Q: How does a binder grip a site where greasy side chains and exposed loop backbone lie among charged residues? The target is a bacterial DUF4242 domain-containing protein, and the binder is an 89-residue minibinder.

Target: MPRYIIERDLVGAGALSGAELQAIARKSCEVLDGLGPKVQWQESFVTDDKIYCVYIAPDEASIRRHGELGGFPVTRVAQVKNVIGPTTAESAAA

Starting binder: SVREKVERYERKYRVGDNVPPAFYKLILIGVMRELASLGVEEYRRLGREAFAVVLEGARKRLSPEEYEEARRSVAAELRKLIREHAAAQ

Folding the sequences together gives this model.
Amino acid sequence: MPRYIIERDLVGAGALSGAELQAIARKSCEVLDGLGPKVQWQESFVTDDKIYCVYIAPDEASIRRHGELGGFPVTRVAQVKNVIGPTTAESAAA
Amino acid sequence: SVREKVERYERKYRVGDNVPPAFYKLILIGVMRELASLGVEEYRRLGREAFAVVLEGARKRLSPEEYEEARRSVAAELRKLIREHAAAQ
């Protein structure tokens, strides 16, 4: 099942407190419970003015449905094609 | 105007009946960044106007308990931003 990165433009997101982030996360989980097991939130990265979310989902439409139900803006959705890191540089060629 | 700025951030964040109360703090932050070039007195005056407009929107959309949470959060943020702005002058 595909993996997606979602950008959410939220000016000031870096100023959200731990308690505020917990409440947002609880709301996301509640929405996901209603959507069923096919849409899986993996993790999110909170920066100064954006939240980057990593999801496993069947399609972009289901990701946008989650945002609509939870009041989470969806600025951009990108499908992950590959993941690379330092260990990729050390992998044996095929 | 301040009202137009608040409305722009509300649309950008798709603020509706089911938005986290903390997003009202984010709306205030966005508006106040656009006011950052102003002097302390105008920044404070327009910040109070922005506060009122943000809470007007929150009252229409949040339960009473959520509204009070948002009001406290937005008020605390406004005070912080005014202090930081004055210190940077």

A: It has to cover the nonpolar surface while leaving polar groups a partner or access to water. The structures here are computed, so every effect on binding is a prediction rather than a measurement. Each trial is compared with the baseline, the best design so far.

Q: The first trial is I29→Y, in the binder's second helix, where isoleucine rests against target V11 and G12. What happens?

A: Computed binding goes down. Tyrosine touches the same pair, and binder Y9 and Y13 add contacts, but binder K25 loses its hydrogen bond to target A15, and binder R33 leaves target V11. The ring probably nudges the helix out of place.

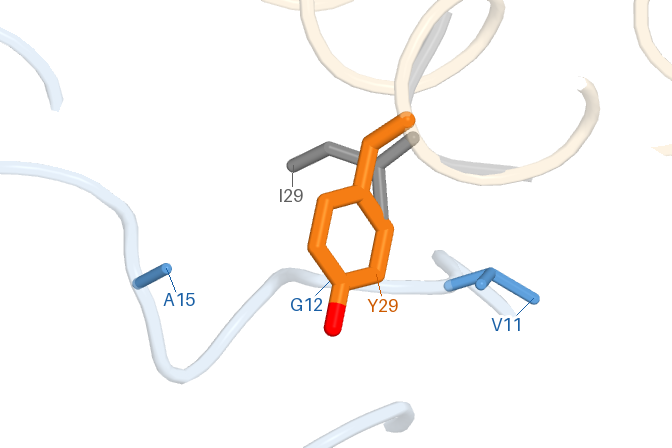
I29→Y beside target V11, G12 and A15, with the old side chain gray, the new one orange and target residues blue. In every panel, a dashed line is a polar contact in that particular model; a bond that most other predictions lack is treated as absent in the text.

Q: Binder P20 sits in a loop, against target I24 and K27. What does P20→E do?

A: This design is predicted to bind more tightly and becomes the baseline. Glutamate keeps both contacts, and its negative charge plausibly suits the nearby lysine.

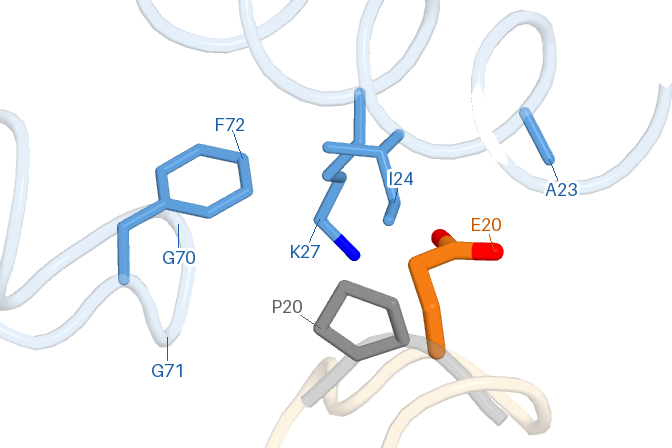
P20→E with target I24, K27 and F72.

Q: And F23→R? That second-helix phenylalanine lies on target L10, I24 and P73.

A: It brings a predicted loss. Arginine hydrogen-bonds to the backbone of target G70 and G71 and touches G71 and F72. Those interactions apparently cannot replace a ring covering a hydrophobic patch.

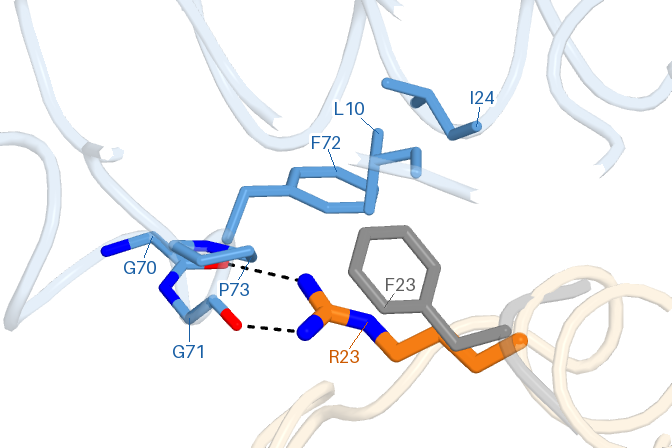
F23→R among target L10, I24, G70, G71, F72 and P73.

Q: In the binder's loop, N18 only grazes target K27, L69 and G70. How does N18→D fare?

A: Computed binding is about unchanged, so asparagine stays. Aspartate forms a salt bridge with target K27, while binder E20 and K25 pick up contacts with target A23 and A15, respectively. The ion pair may only just repay the cost of shedding water.

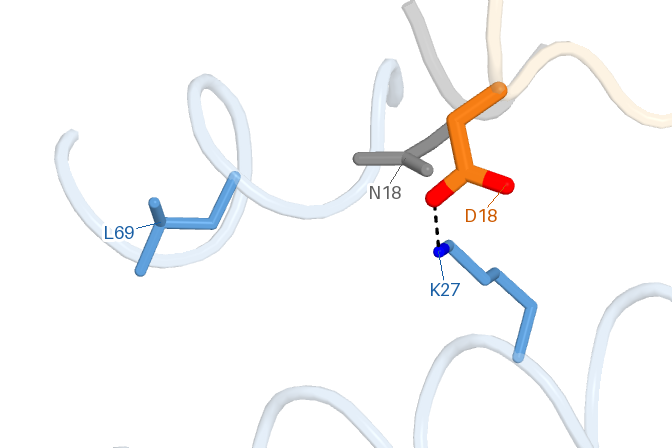
N18→D near target K27 and L69.

Q: What about R33→Q, in the second helix? The arginine touches target V11 and forms a salt bridge with target D49.

A: The variant is predicted to bind more weakly. Glutamine still reaches V11 but loses the bridge, which suggests that this charge pair is useful.

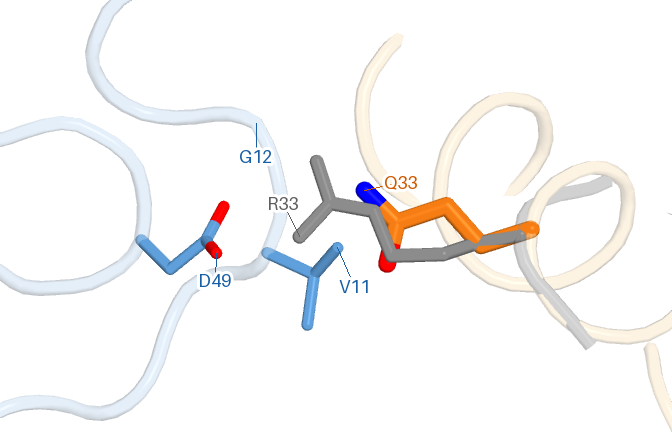
R33→Q with target V11, G12 and D49.

Q: On the same helix, K25 hydrogen-bonds to the backbone of target A15 and pairs with target E20. What follows from K25→M?

A: Computed binding goes down. Methionine settles against target A15 and L16, but has no ammonium group to make either polar interaction. The packing seems a poor exchange.

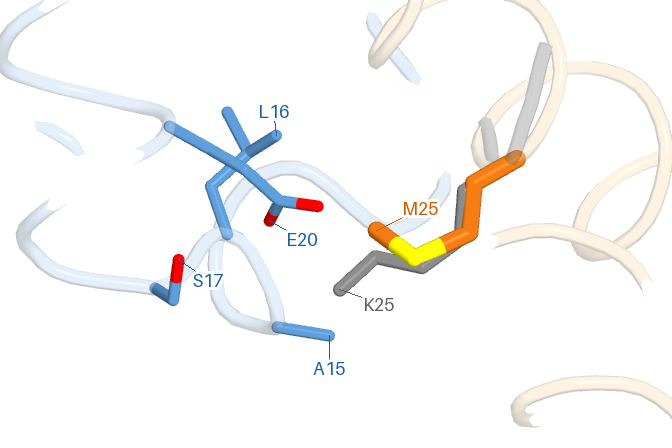
K25→M beside target A15, L16 and E20.

Q: Binder A22, also in that helix, sits against target E20. What is the effect of A22→L?

A: The result is a predicted loss. Leucine reaches target L16, E20 and I24, yet binder E20 loses target K27, and binder F23 loses target I24. The larger side chain probably gains its contacts at its neighbors' expense.

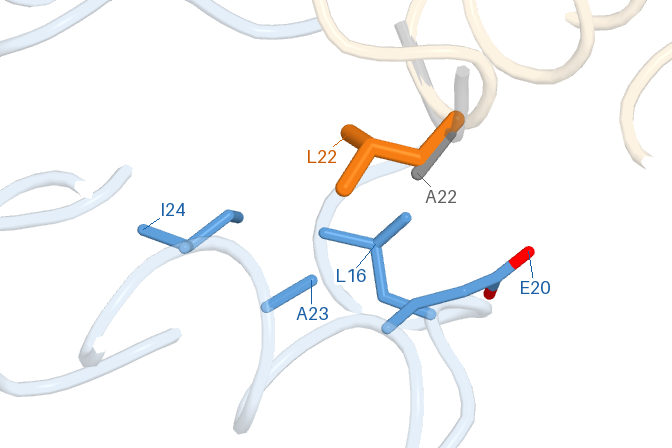
A22→L with target L16, E20 and I24.

Q: Back at binder I29, which touches target V11 and G12, what does I29→G do?

A: Computed binding goes down sharply. Glycine makes no lasting contact, binder F23 leaves target I24, and binder L26 leaves target L10, although binder V15 gains target E68, G71 and F72. Removing the side chain likely costs both packing and helix stability.

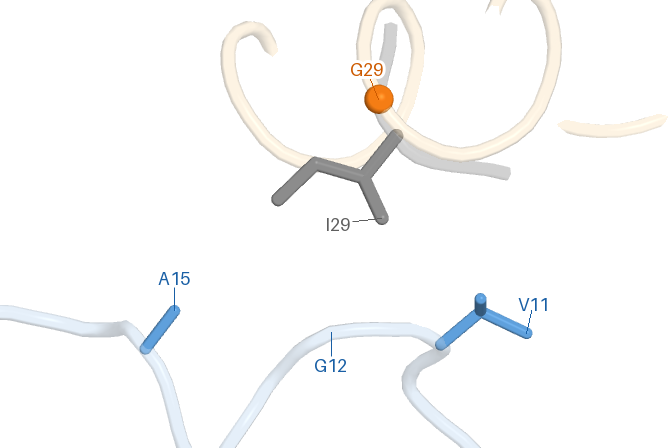
I29→G near target V11, G12 and A15.

Q: The baseline's own E20 lies against target I24 and K27. How does E20→A compare?

A: It is predicted to bind more weakly. Alanine scarcely reaches either residue, so the length of glutamate, its charge or both appear to matter in this loop.

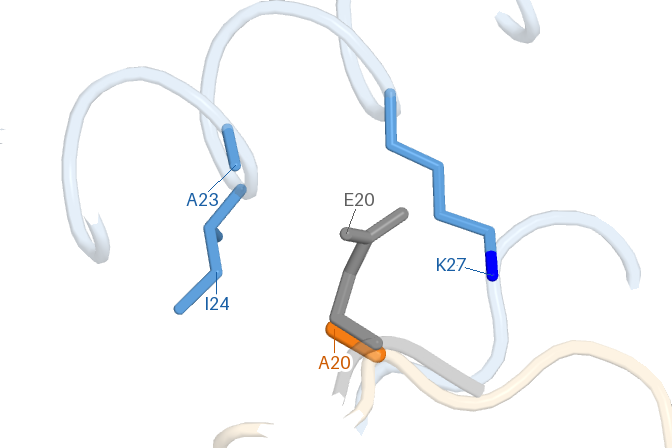
Binder E20→A with target A23, I24 and K27.

Q: L26, in the binder's second helix, nestles among target L10, G12 and L16. What happens with L26→Y?

A: There is a large predicted loss. The binder cannot be placed reliably, so its new contacts are unknown. One possibility is that a space suited to leucine cannot hold a longer, rigid ring with a polar tip.

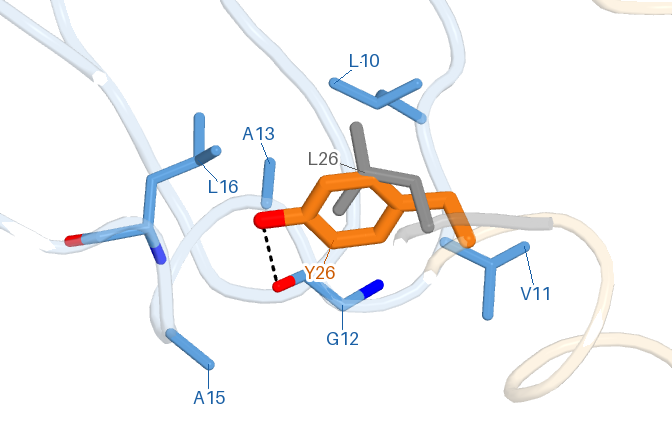
L26→Y among target L10, G12 and L16.

Q: And E20→W, replacing the binder glutamate that touches target I24 and K27?

A: Computed binding goes down. Tryptophan contacts target K27 and F72 and hydrogen-bonds to the G70 backbone. Binder N18 gains target G71, but binder F23 loses target I24, and binder I29 loses target V11. The ring may shift the interface, and it gives up the negative charge.

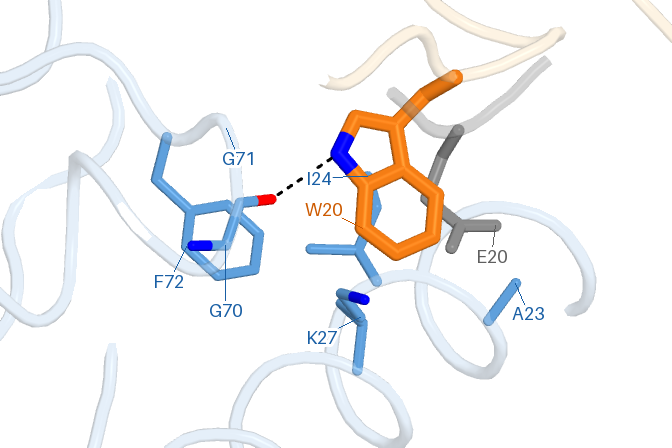
Binder E20→W with target K27, G70 and F72.

Q: What comes of I29→R, at the binder position resting on target V11 and G12?

A: The design is predicted to bind far more weakly, and no dependable arrangement of the complex emerges. A long, charged side chain is presumably a poor match for valine and glycine.

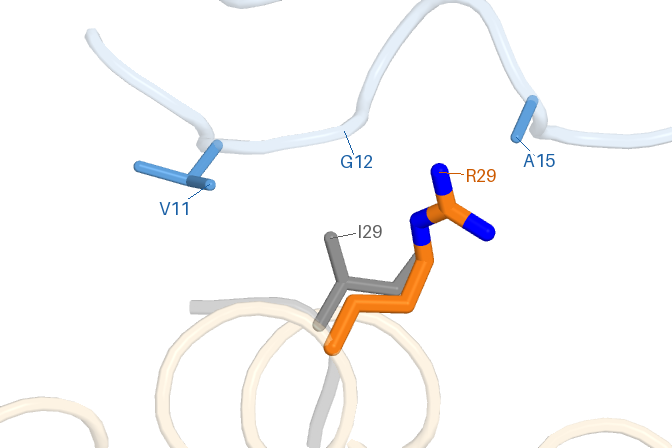
I29→R beside target V11, G12 and A15.

Q: Its neighbor in the helix, G30, just brushes target V11. How does G30→V turn out?

A: It gives a predicted loss. Valine packs against V11, and binder E20 gains a salt bridge with target K27, so the contacts do not explain the result.

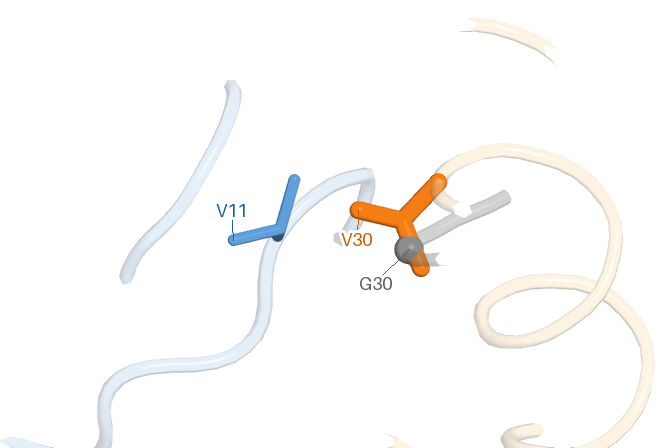
G30→V next to target V11.

Q: What about K25→Y, where the binder's lysine engages the target's A15 backbone and E20 side chain?

A: Computed binding goes down steeply, and the placement is too uncertain to read contacts from. As with methionine, the positive charge is gone, and the ring's bulk may add a further penalty.

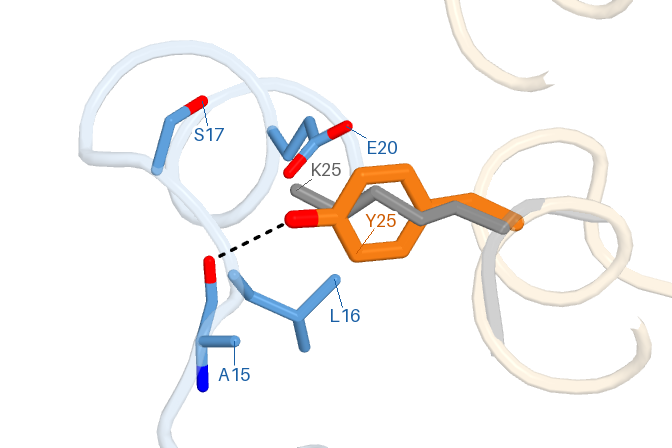
K25→Y near target A15, L16 and E20.

Q: A22→F replaces the binder alanine that touches target E20. What is the outcome?

A: The predicted loss is large. Phenylalanine contacts target L16, E20 and I24, and binder N18 gains a hydrogen bond to the backbone of target G71. However, binder F23 loses target L10 and I24, and binder E20 loses target K27. This looks like a stronger form of the crowding suggested by leucine.

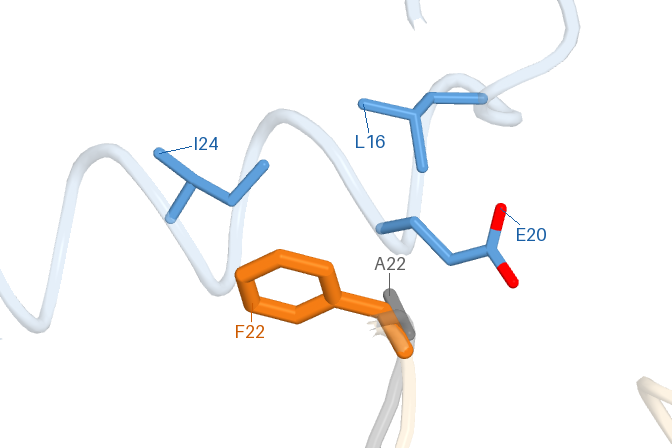
A22→F with target L16, E20 and I24.

Q: V19, in the binder's loop, has no consistent contact with the target. What does V19→M do?

A: Computed binding goes up, and the edit joins the baseline. Methionine makes no stable contact either. Elsewhere, binder K12 gains a salt bridge with target D9, and binder V15 meets target E68, while binder E20, F23 and I29 lose target K27, I24 and V11, respectively. The benefit may be indirect, through loop shape, but the contacts leave this unsettled.

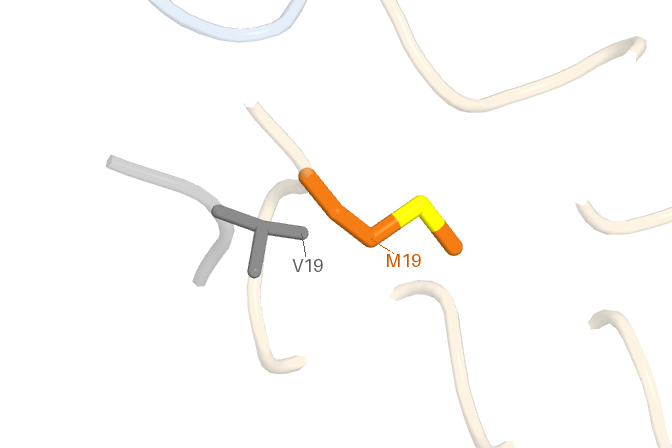
V19→M, with no target residue close enough to be drawn.

Q: Which design is best overall?

A: It carries V19→M/P20→E and is predicted to bind far more tightly than the start, with a confidently modeled interface.

Final binder: SVREKVERYERKYRVGDNMEPAFYKLILIGVMRELASLGVEEYRRLGREAFAVVLEGARKRLSPEEYEEARRSVAAELRKLIREHAAAQ

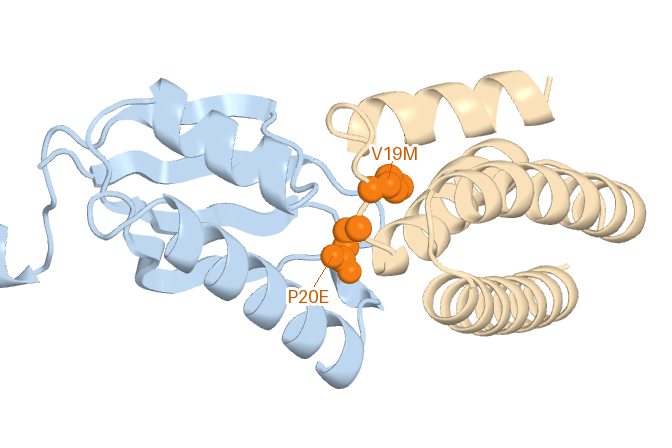
The final complex, with the target pale blue, the binder pale orange and the side chains that differ from the start as orange spheres.

Q: What does this target want from a binder?

A: The predictions favor a closely fitted hydrophobic center, with binder F23 on target L10 and P73, binder L26 among target L10, G12, A13 and L16, and binder I29 over target G12. Around it they favor complementary charges: binder K25 with target E20, binder R33 with target D49, and binder E20 with target K27. That last pair forms a salt bridge in the final model, though it comes and goes between models. Binder position 22 does best small, as alanine, and methionine is favored over valine at 19.

The predictions argue against added bulk at binder positions 22, 26 and 30, arginine at 23 or 29, glycine or tyrosine at 29, and uncharged replacements at 20, 25 or 33. A new contact alone is a poor guide, since several edits that add one also disturb their neighbors and lower computed binding.